# A minibinder against a Vibrio cofactor biosynthesis domain

The surface covered by this binder consisted of a helix, the loop leading into it and a neighbouring strand, with hydrophobic side chains lying between positively charged ones. It belonged to a dinitrogenase iron-molybdenum cofactor biosynthesis domain-containing protein from Vibrio. None of the binders was made or assayed; all structures and binding effects were computed.

Target: MLNNRRKLSVEPRPNNSEFSFNIAFATQDRHHVDQHFGTAKCVLIYGVGKKSWSLLEAIEYQEVDEDRHGKLPSRINDLSVLNCAAIYCNACGVSAIRQLMQSGVNPVKVQQGMDIHALIASLQKDLVGTPTGWIKRALMQKPQRNDTSLDDQQRLEHLMDEEWV

Starting binder: NFPLEALDFEGFSEEEKRYAIRYLIRLMKSASEEEFPAILDAMERLAEDSDDLQRLAEDILFEYLQQ

Here is the predicted structure of the unmutated complex.
Amino acid sequence: MLNNRRKLSVEPRPNNSEFSFNIAFATQDRHHVDQHFGTAKCVLIYGVGKKSWSLLEAIEYQEVDEDRHGKLPSRINDLSVLNCAAIYCNACGVSAIRQLMQSGVNPVKVQQGMDIHALIASLQKDLVGTPTGWIKRALMQKPQRNDTSLDDQQRLEHLMDEEWV
Amino acid sequence: NFPLEALDFEGFSEEEKRYAIRYLIRLMKSASEEEFPAILDAMERLAEDSDDLQRLAEDILFEYLQQ
Repeated sequence: MLNNRRKLSVEPRPNNSEFSFNIAFATQDRHHVDQHFGTAKCVLIYGVGKKSWSLLEAIEYQEVDEDRHGKLPSRINDLSVLNCAAIYCNACGVSAIRQLMQSGVNPVKVQQGMDIHALIASLQKDLVGTPTGWIKRALMQKPQRNDTSLDDQQRLEHLMDEEWV
Repeated sequence: NFPLEALDFEGFSEEEKRYAIRYLIRLMKSASEEEFPAILDAMERLAEDSDDLQRLAEDILFEYLQQ
């Protein structure tokens, strides 16, 4: 299959220290959150920081690939490769919630038709203040890739060699 | 310990399933993150046969995730 979705990348800003995390929004009209995550026509991904935000990516899901309809792992992978901390949607089934949590993406339910830029402004207000809930967890659980794997790997190999005797 | 994967919910009434869903979210509040996949899988299995149970489970999970 050539493409079951369309990705439009806005000029990337790698290593922008102004952004605290990336946030995804399930949308049809690209202005409001009005979609179920599993069937959303479009997902917009923004970098969001205390004082700024920027649209980073727009993913449009094509109707011509209906045989691949509802393939949650592919949609969740799109968010994971962009390190999204959250996905704002109107609804999200229990199976999707489970898979999103396993991928480190926090689903956020909002009322249908909430304005995306208003939601970003509300999120920024929390970032400037005292973050709570999933925002606090997302800020504290940023992956830290340190070169500790040699010591941990040796411990793992040692534990694997300690069989029941 | 009795693994959650082995629980057979087929004999539960809908009322018993509602109670179990609410119990599982309390368990999740005190559980380690390693236990979350098993708890969530049990919640999904409890809710799979009923739209009302799906809505209950979804609402309870969203409330948990906002905290």

Binder helix 2 lay against the target helix carrying V94, S95, I97, R98 and M101. Binder helix 3 also reached the target's A91–G93 loop and P107–K109 strand. Below, residues numbered up to 67 are the binder's, and higher numbers are the target's. Each design was built from and compared with the parent, the best design so far.

## The strand contact and the helix face

The first design combined D49→L + F62→M. D49 had no stable contact, while F62 rested on target C92, I97, P107, V108 and K109. Predicted affinity rose, and this became the parent. M62 kept the same partners, but the binder shifted: D41 formed a salt bridge with R98, A47 met V94, and Q54 hydrogen-bonded to the V94 backbone. Flexible methionine may have allowed better seating, though neither substitution was tried alone.

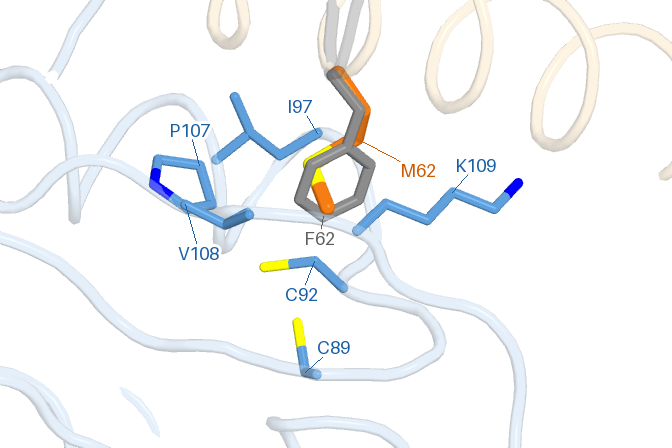
F62→M, with the old side chain gray, the new one orange, and target C89, C92, I97 and P107–K109 blue. Throughout, dashed lines are the polar contacts of just the one model drawn; some don't hold up in repeat predictions, and the text doesn't count them.

E44→D + M62→S changed that methionine along with a glutamate that touched V94, hydrogen-bonded to S95 and paired with R98. Predicted affinity fell sharply. No reliable pose emerged, but shortening side chains on both helices plausibly removed too much support.

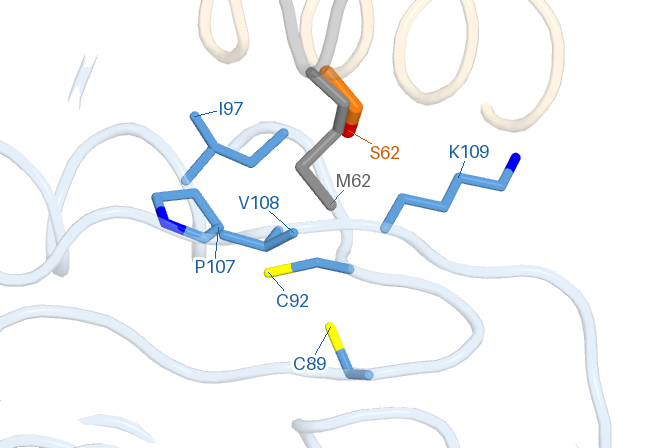
M62→S beside target C89, C92, I97 and P107–K109.

Y64→H replaced a helix 3 tyrosine with no lasting target contact. Predicted affinity fell. The binder moved and histidine found no partner either, so the contacts left the loss unexplained.

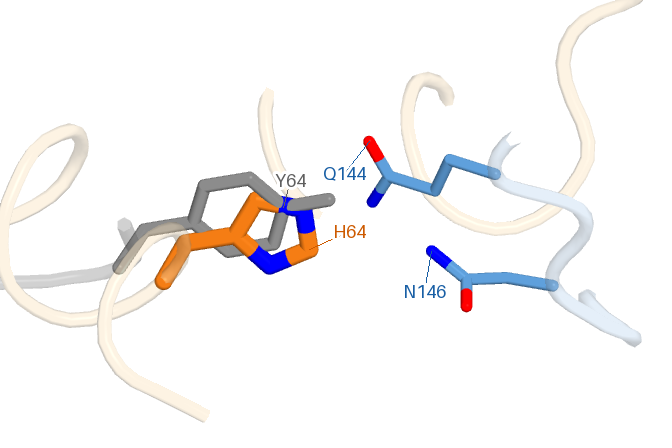
Y64→H with target Q144 and N146.

E44→D alone shortened the side chain facing V94, S95 and R98 by one carbon. This lowered predicted affinity. In a shifted pose, aspartate kept the packing and salt bridge but lost the S95 hydrogen bond, suggesting that glutamate's reach mattered.

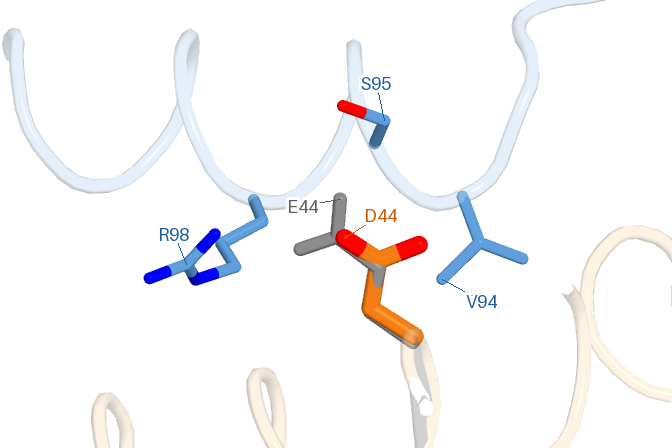
E44→D beside target V94, S95 and R98.

E44→D + Q66→N also shortened Q66, which had hydrogen-bonded to the K109 backbone. Again predicted affinity dropped. D44 lacked the S95 bond, and N66 only grazed N106, G133 and W134. As the binder moved, M43 gained V94 and L40 lost M101. Both new side chains were probably too short for the original bonds.

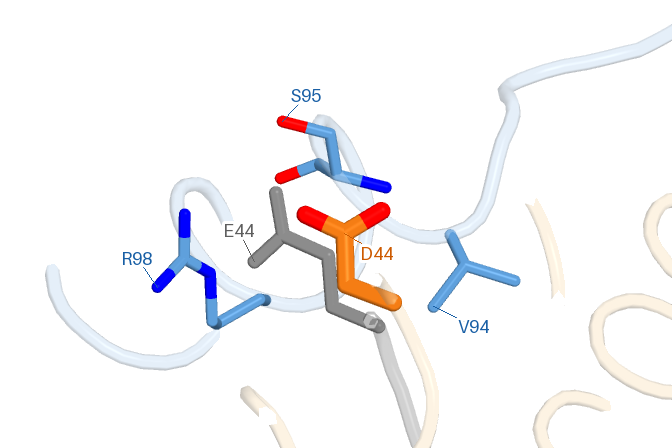
E44→D in the paired design, with target V94, S95 and R98.

## The binder's N-terminal loop and helix 2

F2→L altered a loop residue that had no steady hold on the target. Predicted affinity stayed about level, and the parent was kept. Although the pose shifted, leucine likewise made no stable contact, which probably explained the indifference.

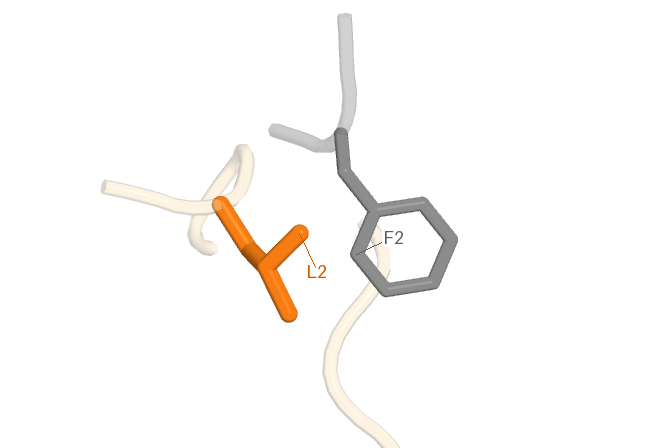
F2→L, with no target residue near enough to show.

E44→F put an aromatic ring in place of the carboxylate bonded to S95 and R98. A fall in predicted affinity followed. The ring lay against V94 and S95 but could form neither polar bond. In the altered pose, E58 traded A91 for V94, and the backbone bonds from Q54 to V94 and E58 to C92 disappeared. Packing apparently could not replace these polar links.

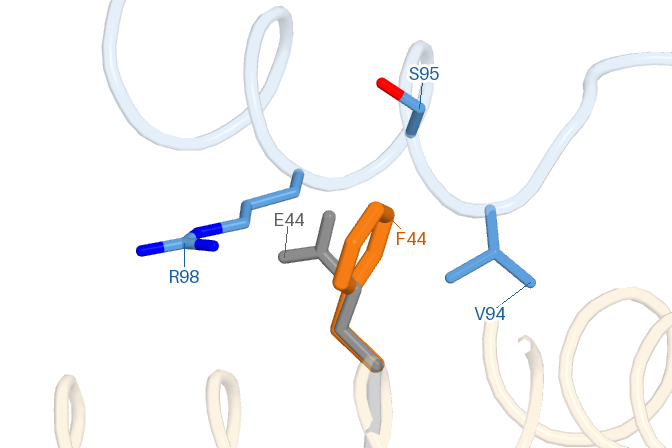
E44→F beside target V94, S95 and R98.

P37→F replaced a helix 2 proline that only brushed R98. Predicted affinity rose, and F37 was carried forward. The ring settled on M101 and Q102, while the binder shifted so that L40 left M101, and E44 and L61 left V94. Covering more of the target helix with a broad nonpolar side chain seemingly outweighed those losses.

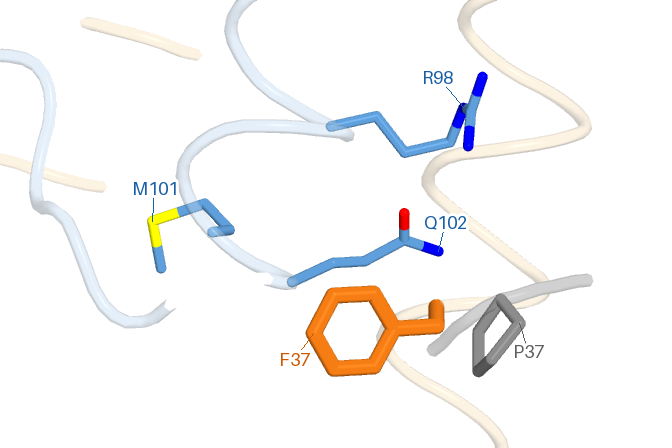
P37→F beside target R98, M101 and Q102.

In E44→S + A47→V, the old glutamate had engaged S95 and R98, and the alanine had touched V94. The pair reduced predicted affinity. S44 merely skimmed V94 and S95, V47 stayed on V94, and M43 and M62 picked up V94 and C92, respectively. Losing glutamate's bonds was the likely cost, although valine's share was unknown.

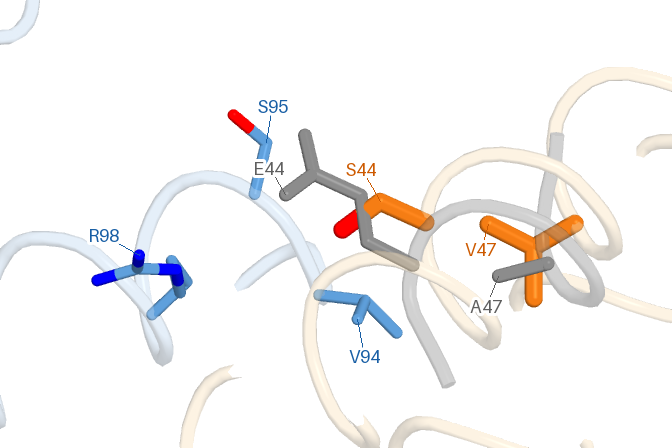
E44→S + A47→V with target V94, S95 and R98.

## Around target V94, I97 and the adjoining loop

D59→K + L61→F changed the aspartate paired with K109 and the leucine resting on I97. Predicted affinity fell steeply, and no dependable pose was found. Repulsion between lysines, crowding by the ring, or both could have been responsible.

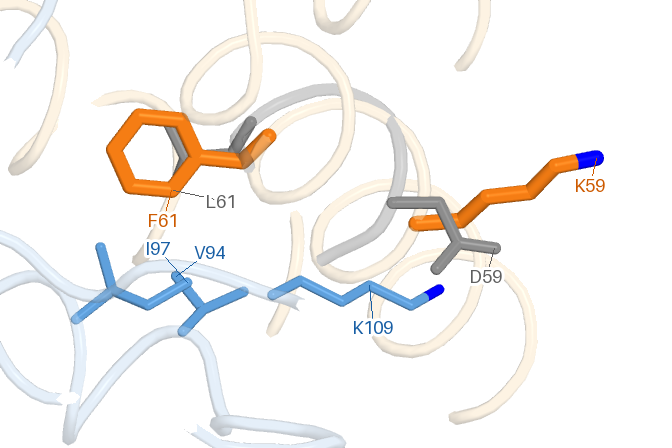
D59→K + L61→F with target V94, I97 and K109.

M43→E + L61→A replaced a methionine that grazed V94 and the same leucine on I97. The drop in predicted affinity was large, and the binder could not be placed with confidence. Alanine may have left a gap, while glutamate brought charge near a hydrophobic patch.

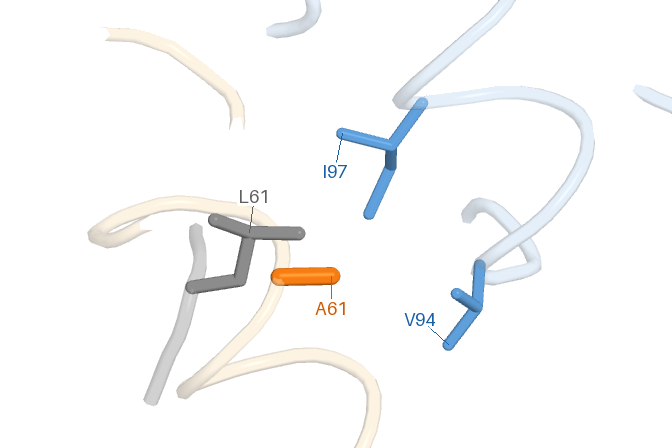
L61→A beside target V94 and I97.

Q54→E + E58→L exchanged residues that hydrogen-bonded to the target backbone, Q54 at V94 and E58 at C92 and G93. Predicted affinity fell far below the parent's. E54 made no lasting contact, L58 leaned on G93 and V94, and L65 lost M101. Leucine's side chain cannot hydrogen-bond, so polar backbone groups were probably left unsatisfied.

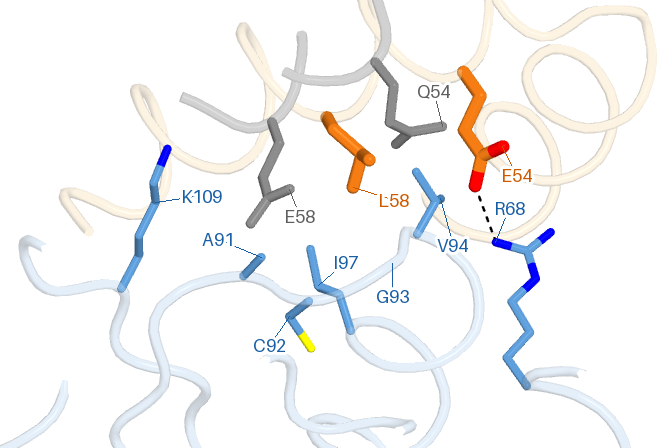
Q54→E + E58→L with target R68, A91–V94, I97 and K109.

L40→F + D59→E enlarged a leucine lying on R98 and lengthened the partner of K109. Predicted affinity dropped markedly. Yet E59 kept the salt bridge, F40 touched V94, I97 and R98, and packing on V94 and C92 increased elsewhere. Meanwhile F37 lost M101, and Q66 lost V108 and its K109 backbone bond. Added bulk in the middle may have loosened both ends of the interface.

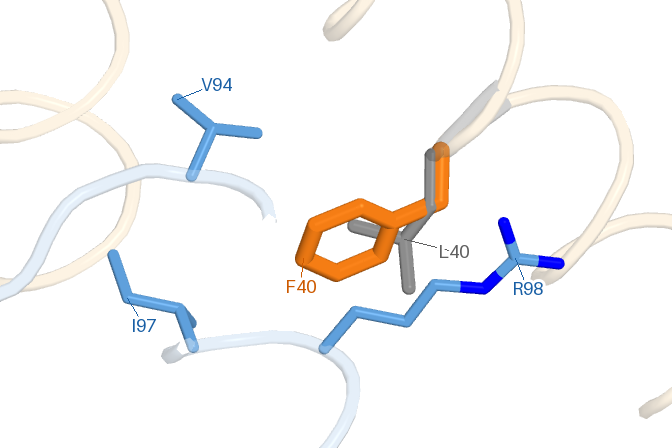
L40→F beside target V94, I97 and R98.

A57→V + M62→S changed an alanine that just reached V94 and the methionine spanning I97 and P107–K109. The result was a steep fall in predicted affinity. V57 pressed on V94, but S62 retained only K109. The binder shifted, bringing E44 onto V94 while breaking its S95 bond and separating A47 and Q54 from V94. Lost hydrophobic cover at position 62 was a plausible cause, though serine was never tried alone.

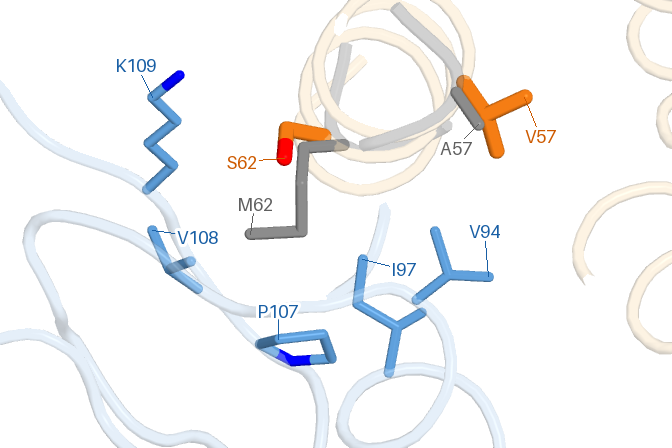
A57→V + M62→S with target V94, I97 and P107–K109.

A47→Y placed a large ring where a methyl group had met V94. Predicted affinity plunged, and no convincing pose remained. There was probably too little room for tyrosine.

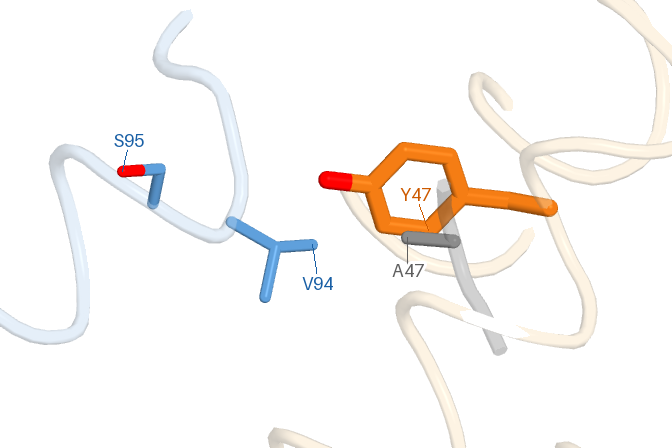
A47→Y beside target V94 and S95.

L40→F + E58→K altered the leucine on R98 and the glutamate bonded to C92 and G93. Predicted affinity fell heavily, leaving the pose uncertain. Lysine cannot accept hydrogen bonds from backbone NH groups as glutamate presumably had, but F40 may also have contributed.

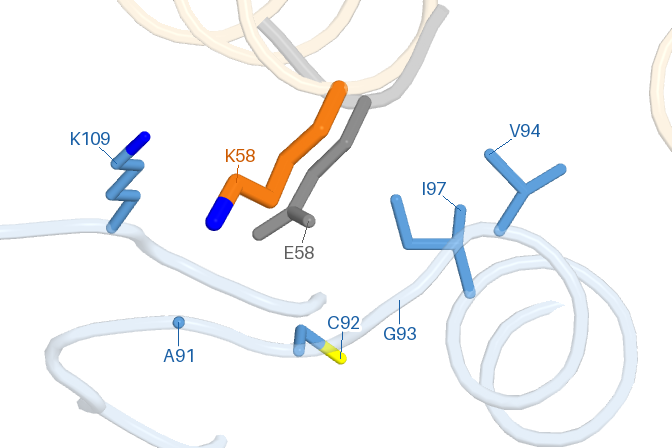
E58→K overlaid on the parent's pose, with target A91–V94, I97 and K109.

M28→A + Q54→D changed a helix 1 methionine without stable target contact and the glutamine bonded to the V94 backbone. Predicted affinity rose, and both substitutions were kept. A28 made no steady contact, D54 preserved the bond, and E44 and E58 gained packing on R98 and I97, respectively. A short carboxylate may have suited the start of the target helix where the longer E54 had not, although a contribution from A28 could not be excluded.

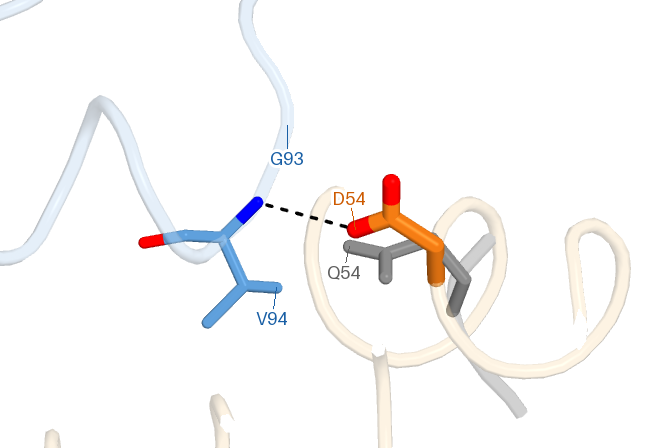
Q54→D beside target G93 and V94.

## The whole interface

The best design carried M28→A + P37→F + D49→L + Q54→D + F62→M. Its predicted affinity was far above that of the start, and its interface was modelled with confidence.

Final binder: NFPLEALDFEGFSEEEKRYAIRYLIRLAKSASEEEFFAILDAMERLAELSDDLDRLAEDILMEYLQQ

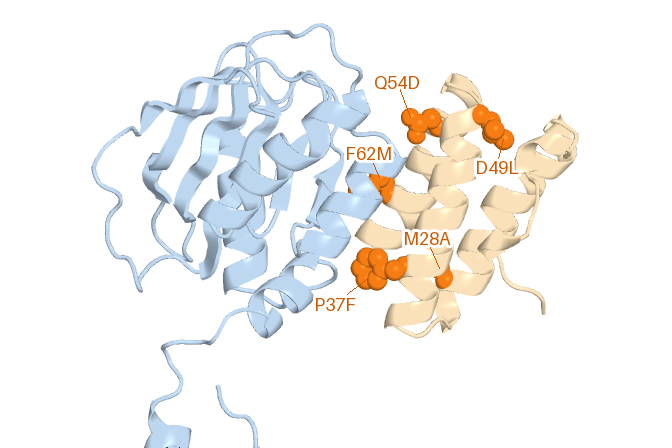
The final complex, with the target pale blue, the binder pale orange and the substituted side chains as orange spheres.

The predictions favored hydrophobic side chains of well-matched size: an aromatic ring at binder position 37 over target M101 and Q102, a small alanine at 47 against V94, leucines at 40, 61 and 65 along the target helix, and methionine at 62 across I97 and the strand.

Around these, they favored polar groups with suitable reach. Binder D41 and E44 paired with target R98, with E44 also bonding to S95, while D59 paired with K109. Binder D54, E58 and Q66 hydrogen-bonded to the target backbone.

Single substitutions argued against shortening E44 or making it aromatic, against tyrosine at 47, and against histidine at 64. Paired substitutions suggested, less directly, avoiding lysine at 58 or 59, phenylalanine at 40 or 61, very small residues at 61 or 62, and any change that gave up the backbone hydrogen bonds.